The starting design was a 113-residue nanobody that sat against a largely helical face of its target, dihydroneopterin aldolase from Asticcacaulis.

Target: MLTGDYTAAVLETIEVHVRCGLHAFEYERPNRLWVSVWQYGRLKPGEFIDYDLMRNAVVAWESQDHVELLETLLDDVMATAFSNPLVLACRARILKPDIFPGTHGAGVEMARYRPGFAPKEFVA

Starting nanobody: QVQLVESGGGLVQPGRSLRLSCAASGYTISGKSMAWYRQAPGKQRELVASILSSGNILYADSVKGRFTISRDNGKNTVYLQMNSLKPEDTAVYYCNVILEDYWGQGTQVTVSS

The two are predicted to dock like this:
């Protein structure tokens, strides 16, 4: 995600049961989700990216109303990450390990730079 | 052009309440992650509360139970209800669109005897 030296705060495979998805059967019970988040920064000595807020935000999905798109949940992850001024980039993945027989998971991955950090490429 | 205009700040005694408003124009806030930040003199800007795309709400520990963030999509406005105000809440309060880096100019809140 970043060029040069960086630190990433990592949450590897948080397991949560979340009301989500577009299939009719997905409205009947929560999906098991595997959520991974990488929060990237260029940290000075003594600084650290505290991953507790992110972990707590993901766990809180278990108590919320049905969300149809995983992309909406990934937007929540990005908003949570960039609420911390030390986070310059974030990568996150959500998998549904149980959605298809014989498939070990399907899902969405999102990666973003902090708004205002990444330069525009094609603006005249 | 996107504009966020905060209002509702002022000078109040400890223990009193204020309600801040953030009216957005040129940007539809429905389904977007919105936040309130504050900055006291000589301190870094800190998150106070956010209302996320999913509808999930986050609060800083220092304000949890006293402040409530909400939005009215029909008025394209985000609110911060601030109850049981303390001198430590004195700051300029800013409205923010988290994923677009849009900021208002801020409204001053002063809690003092």
């Amino acid at each position: 995600m970043l060029t040069g030296d960086y630190t990433a705060a990592v949450l590897e495979t948080i397991e949560v049961h979340v009301r989500c998805g577009l299939h009719a059967f997905e409205y009947e019970r929560p999906n098991r989700l595997w959520v991974s988040v990488w929060q990237y920064g260029r940290l000075k000595p003594g600084e650290f990216i505290d991953y507790d807020l992110m972990r707590n935000a993901v766990v809180a999905w278990e108590s919320q109303d049905h969300v149809e798109l995983l992309e909406t949940l990934l937007d929540d992850v990005m908003a949570t990450a960039f609420s911390n001024p030390l986070v310059l980039a974030c990568r996150a993945r959500i998998l549904k390990p149980d959605i298809f027989p014989g498939t070990h998971g399907a899902g969405v991955e999102m990666a973003r730079y902090r708004p205002g950090f990444a330069p525009k490429e094609f603006v005249a | 052009q996107v504009q966020l205009v905060e209002s509702g700040g002022g000078l109040v005694q400890p223990g009193r309440s204020l309600r801040l408003s953030c009216a957005a124009s040129g940007y539809t806030i429905s389904g977007k992650s919105m936040a309130w930040y504050r900055q006291a003199p000589g301190k870094q800007r800190e998150l106070v509360a956010s209302i996320l795309s999913s509808g999930n709400i986050l609060y800083a520990d220092s304000v949890k139970g006293r402040f409530t963030i909400s939005r009215d999509n029909g008025k394209n406005t985000v609110y911060l209800q601030m109850n049981s105000l303390k001198p430590e809440d004195t700051a300029v309060y800013y409205c923010n669109v988290i994923l677009e880096d849009y900021w208002g100019q801020g409204t001053q809140v002063t809690v003092s005897s």

Numbering ran sequentially along each chain, without an antibody scheme. In the binder's CDR2, Leu52, Ser53 and Ser54 gathered around target Asp76, with Ser54 also hydrogen-bonding to target Gln64. In CDR3, Ile98 and Leu99 covered target Ala79, Leu99 reached Met78, and Asp101 met Pro115. Framework Leu47 rested on target Ser83. All structures and outcomes came from comparing computer predictions, and none was measured.

## Position 53

The swap p.Ser53Pro outperformed the starting design in silico and was carried forward. Serine had made a backbone hydrogen bond to target Asp76, whereas proline lay against both Asp75 and Asp76. Binder Leu58 also gained contact with target Leu53. Proline has no backbone NH to donate, but its compact ring may have compensated by fitting the helix and stiffening CDR2.

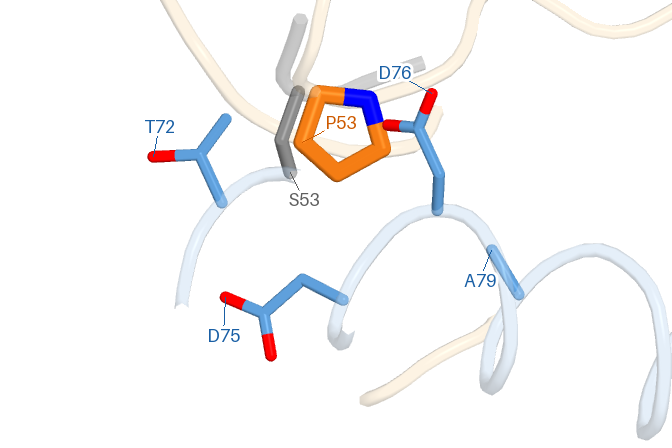
The p.Ser53Pro swap near target Asp75 and Asp76, with the old side chain gray, the new one orange and target residues blue. Each close-up shows one of several predicted models, with close polar atoms joined by dashes; the text follows the consensus of the predictions, so the two can differ.

## Positions 33, 52 and 99

Together, p.Ser33Gly, p.Leu52Asn and p.Leu99Ile underperformed badly in silico, leaving no reliable pose. Previously, Ser33 had grazed target Ala79, Leu52 had leaned on Asp76, and Leu99 had covered Asp75, Met78 and Ala79. Altering both leucines may have spoiled the fit, though no single swap could be blamed.

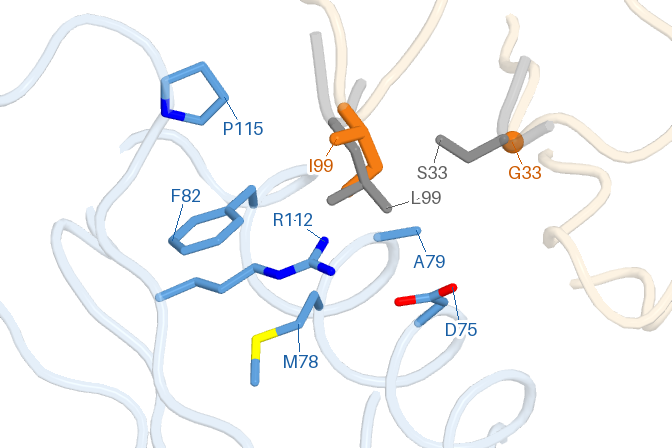
The p.Leu99Ile and p.Ser33Gly swaps near target Asp75, Met78 and Ala79.

## Positions 58, 98 and 99

A design with p.Leu58Ala, p.Ile98Leu and p.Leu99Phe also underperformed by a wide margin and could not be placed with confidence. Leu58 had touched target Leu53, Ala57 and Thr80, while Ile98 and Leu99 had shared Ala79 and its neighbors. All three replacements were nonpolar, suggesting that size and shape mattered too.

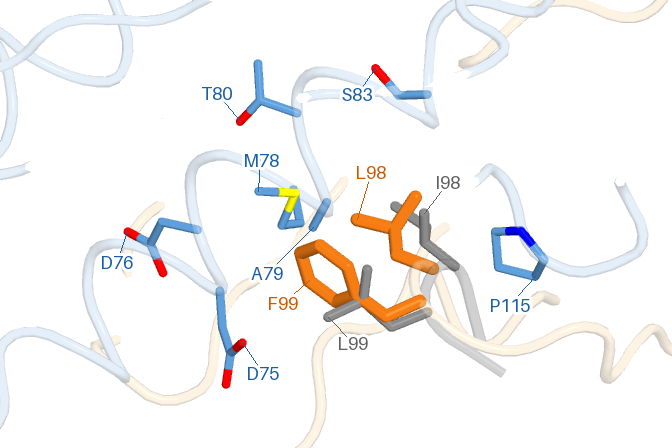
The p.Leu99Phe and p.Ile98Leu swaps, laid onto the earlier pose, near target Met78, Ala79 and Thr80.

## Position 56

With p.Asn56Gly, the nanobody outperformed the best design so far in silico and replaced it. Asparagine had pressed against and hydrogen-bonded to target Gln64, which glycine scarcely reached. The contacts did not explain the gain, though glycine's backbone freedom may have eased the CDR2 turn.

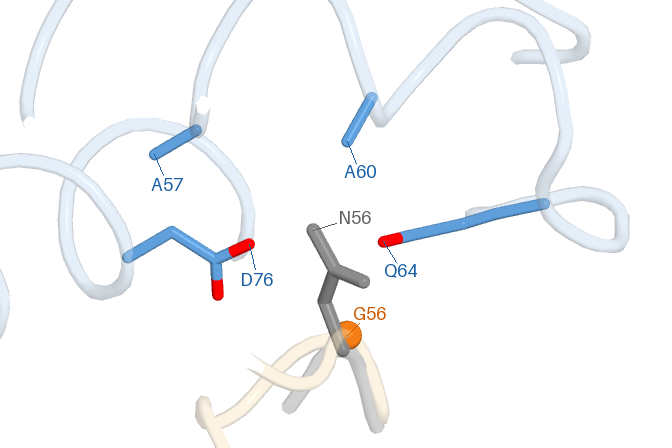
The p.Asn56Gly swap near target Ala60 and Gln64.

## Position 32

The CDR1 swap p.Lys32Gln made no appreciable difference in silico and was set aside. Neither side chain held a lasting contact with the target, so the positive charge there appeared dispensable.

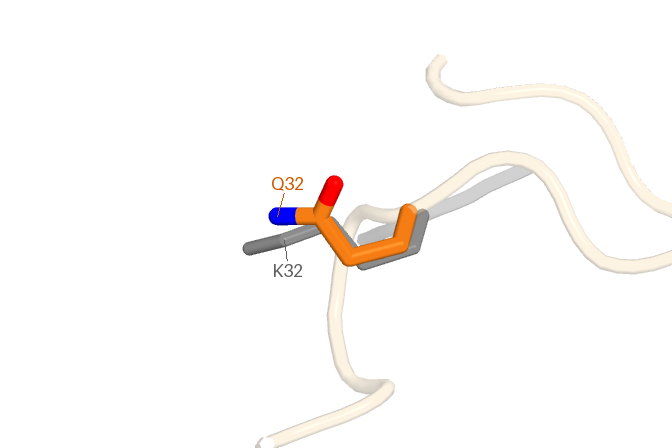
The p.Lys32Gln swap, with no target residue close enough to be drawn.

## Positions 52, 54 and 56

Combining p.Leu52Gly, p.Ser54Gly and p.Gly56Asp gave a design that underperformed severely, with no dependable pose. The glycines removed both side chains that had held target Asp76, including the serine that reached Gln64. Aspartate also added negative charge to a loop facing an acidic patch. Any of these could have contributed.

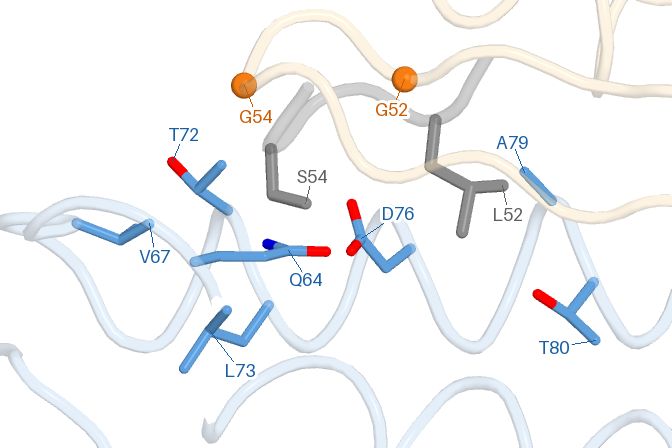
The p.Ser54Gly and p.Leu52Gly swaps, laid onto the earlier pose, near target Gln64 and Asp76.

## Positions 32, 33 and 100

The trio p.Lys32Gln, p.Ser33Ala and p.Glu100Lys outperformed the best design so far in silico, and all three were kept. Contacts at these sites were unchanged: Gln32 had no steady partner, Ala33 brushed target Ala79, and Lys100 brushed Pro115. Alanine might have suited its nonpolar neighbor, or lysine the target's net negative charge, but neither was tested alone.

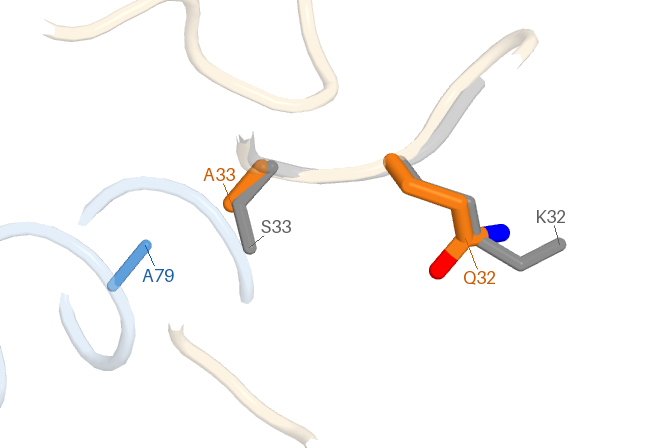
The p.Ser33Ala and p.Lys32Gln swaps, with target Ala79.

## Positions 33, 53 and 56

Restoring three starting residues through p.Ala33Ser, p.Pro53Ser and p.Gly56Asn underperformed markedly. Ser33 skimmed target Asp75 and Ala79, Ser53 regained its backbone bond to Asp76, and Asn56 rested on Gln64. However, binder Tyr37 lost a hydrogen bond it had been making to the backbone of target Ser83, and Ile98 lost touch with that serine. The result agreed with the earlier gains from Pro53 and Gly56.

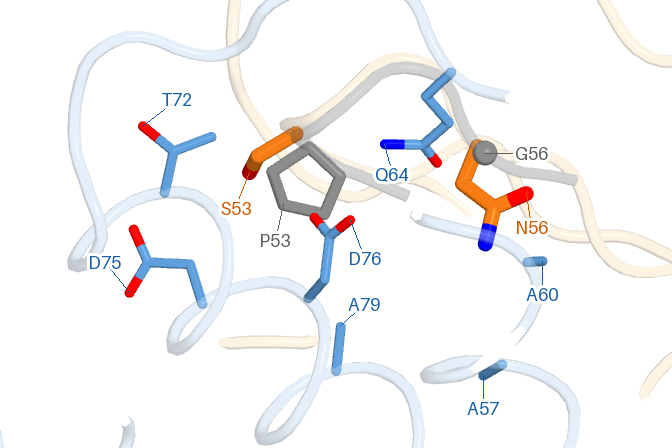
The p.Pro53Ser and p.Gly56Asn swaps near target Gln64, Asp75 and Asp76.

## Positions 53, 56 and 99

The set p.Pro53Ser, p.Gly56Asn and p.Leu99Phe underperformed heavily in silico and yielded no trustworthy pose. It undid two helpful CDR2 swaps and put an aromatic ring where leucine had fitted against target Met78 and Ala79. The ring's own effect could not be separated out.

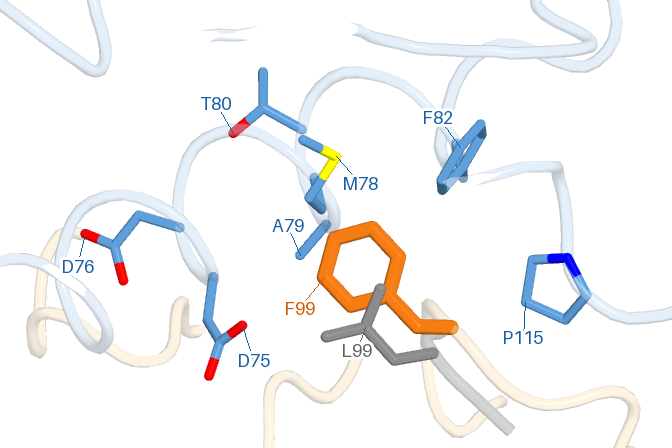
The p.Leu99Phe swap, laid onto the earlier pose, near target Met78, Ala79 and Phe82.

## Position 53 again

On its own, p.Pro53Tyr underperformed the best design so far. Tyrosine kept proline's contacts with target Asp75 and Asp76, reached Ala79 and bonded to Asp76 through the backbone. Binder Leu99 gained target Phe82, but Ser54 lost its bond to Gln64, and Ile98 left Phe82 and Ser83. The larger ring seemed to buy local contact at its neighbors' expense.

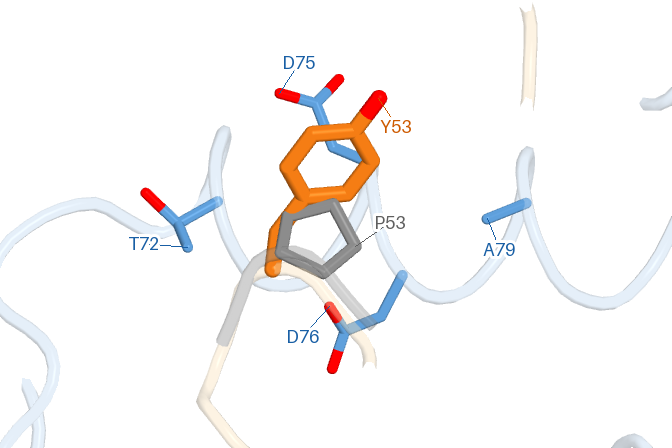
The p.Pro53Tyr swap near target Asp75, Asp76 and Ala79.

## Position 54

The single swap p.Ser54Asn underperformed sharply, and no credible pose emerged. Serine had hydrogen-bonded to target Gln64 and Asp76, engaging the latter through the backbone as well. Asparagine can also form hydrogen bonds, but its bulkier amide probably could not match the hydroxyl's geometry.

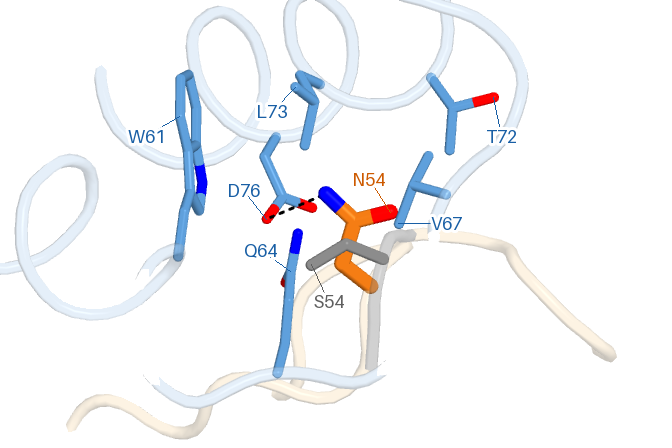
The p.Ser54Asn swap near target Gln64 and Asp76.

## Position 98

In silico, p.Ile98Trp underperformed by a long way. Isoleucine had touched target Ala79, Phe82 and Ser83, and tryptophan exchanged Phe82 for Thr80. Binder Tyr37 and Leu47 lost their respective bond and contact with Ser83, while Leu47 moved onto target Leu53 and Leu58 traded target Thr80 for Asn56. The bulky indole appeared to shift the nanobody.

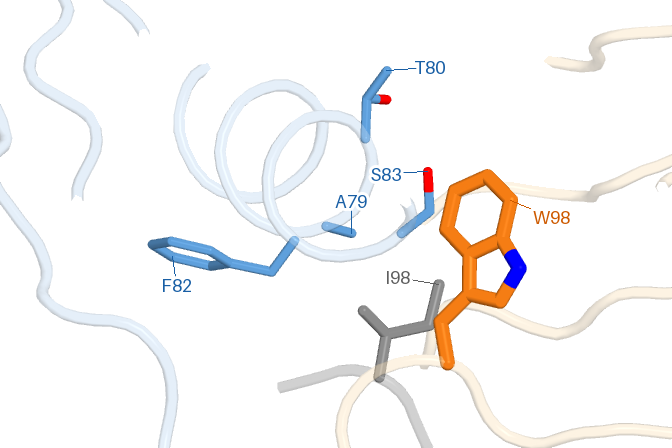
The p.Ile98Trp swap near target Ala79, Thr80, Phe82 and Ser83.

## Position 98 again

The p.Ile98Phe design greatly underperformed the best design so far. Phenylalanine kept all of isoleucine's partners, and binder Leu58 gained target Asn56. Yet Leu99 came away from target Met78 and Ala79, and Tyr37 again lost its bond to Ser83. This site seemed too tight for an aromatic ring.

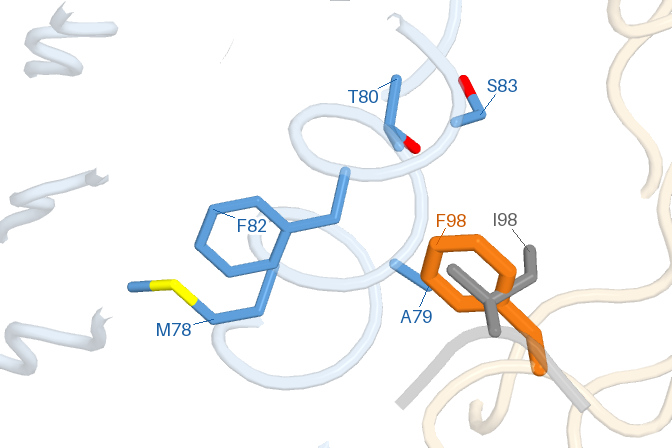
The p.Ile98Phe swap near target Ala79, Phe82 and Ser83.

## Positions 53, 54 and 58

Made together, p.Pro53Val, p.Ser54Ala and p.Leu58Arg underperformed substantially. Val53 rested on target Thr72 instead of the two aspartates. Ala54, lacking a hydroxyl, kept only the backbone bond to Asp76, and Arg58 merely skirted the patch leucine had covered. Binder Gly55 gained a backbone bond to Asp76 and Leu99 reached Asp75, but Tyr37's bond and Ile98's contact with Ser83 disappeared. Extra backbone bonding apparently could not offset these losses.

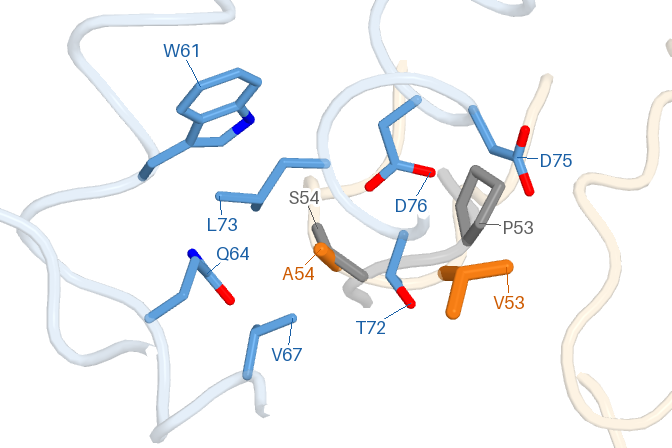
The p.Ser54Ala and p.Pro53Val swaps near target Gln64, Thr72 and Asp76.

## Positions 53, 56 and 99 again

A large underperformance in silico followed p.Pro53Ser, p.Gly56Lys and p.Leu99Ala, with no convincing placement. The design gave up proline's fit against target Asp75 and Asp76, glycine's flexibility near Gln64, and most of the side chain that had covered Met78 and Ala79. Their individual costs remained unknown.

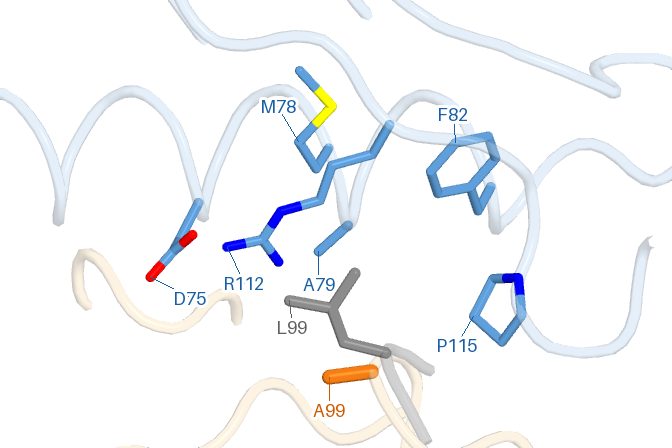
The p.Leu99Ala swap, laid onto the earlier pose, near target Met78 and Ala79.

## Position 54 again

The swap p.Ser54Arg underperformed dramatically. Arginine still bonded to target Gln64 and formed a salt bridge with Asp76, but the backbone bond vanished. Binder Leu52 and Pro53 both left Asp76, with Pro53 also trading Asp75 for Ala79, while framework Gln44 bonded to target Glu47. The long side chain probably pushed CDR2 off the helix despite its complementary charge.

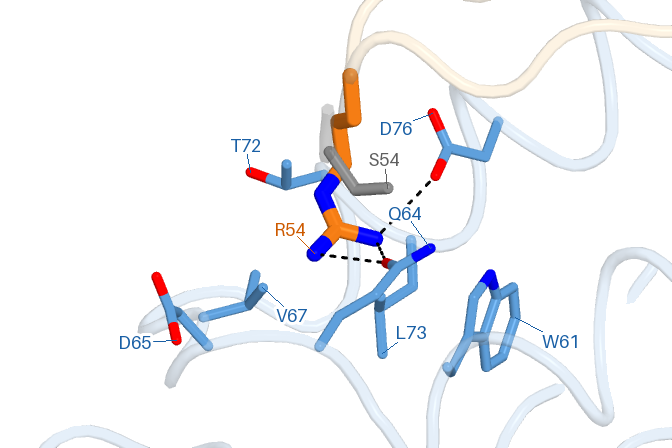
The p.Ser54Arg swap near target Gln64 and Asp76.

## What the predictions favored

The best design overall carried p.Lys32Gln, p.Ser33Ala, p.Ser53Pro, p.Asn56Gly and p.Glu100Lys. It far outperformed the start in silico and had a confidently predicted interface.

Final nanobody: QVQLVESGGGLVQPGRSLRLSCAASGYTISGQAMAWYRQAPGKQRELVASILPSGGILYADSVKGRFTISRDNGKNTVYLQMNSLKPEDTAVYYCNVILKDYWGQGTQVTVSS

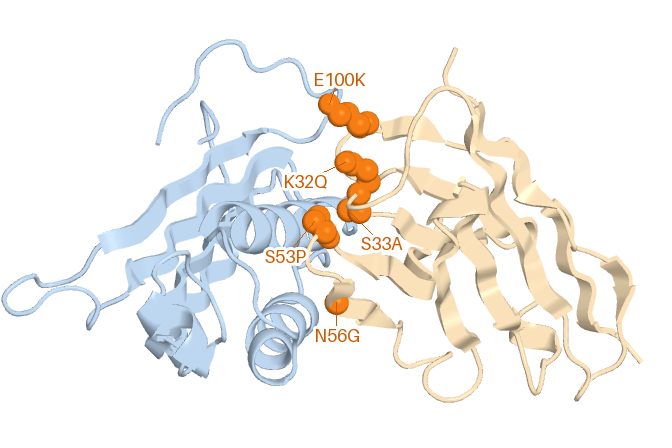
The final complex, with the target pale blue, the binder pale orange and side chains differing from the start as orange spheres.

The predictions favored a close fit along the target helix from Asp75 to Ser83. In the binder's CDR2, that meant Leu52 and a compact, rigid Pro53 against Asp76, a small Ser54 hydroxyl bonding to Gln64 and Asp76, and glycine at 56. Aliphatic side chains covered the rest, with Leu58 on target Leu53, Ala57 and Thr80, Ile98 on Ala79, Phe82 and Ser83, and Leu99 on Met78 and Ala79. Framework Tyr37 and Leu47 held Ser83. The binder's three interface leucines in the CDRs were changed only in combinations, so the evidence for each was weaker.

The swaps to avoid, by these predictions, were larger side chains at binder position 54, aromatic rings at 98 and, less strongly, tyrosine at 53. A new contact or salt bridge did not pay when neighboring residues lost their hold on the target.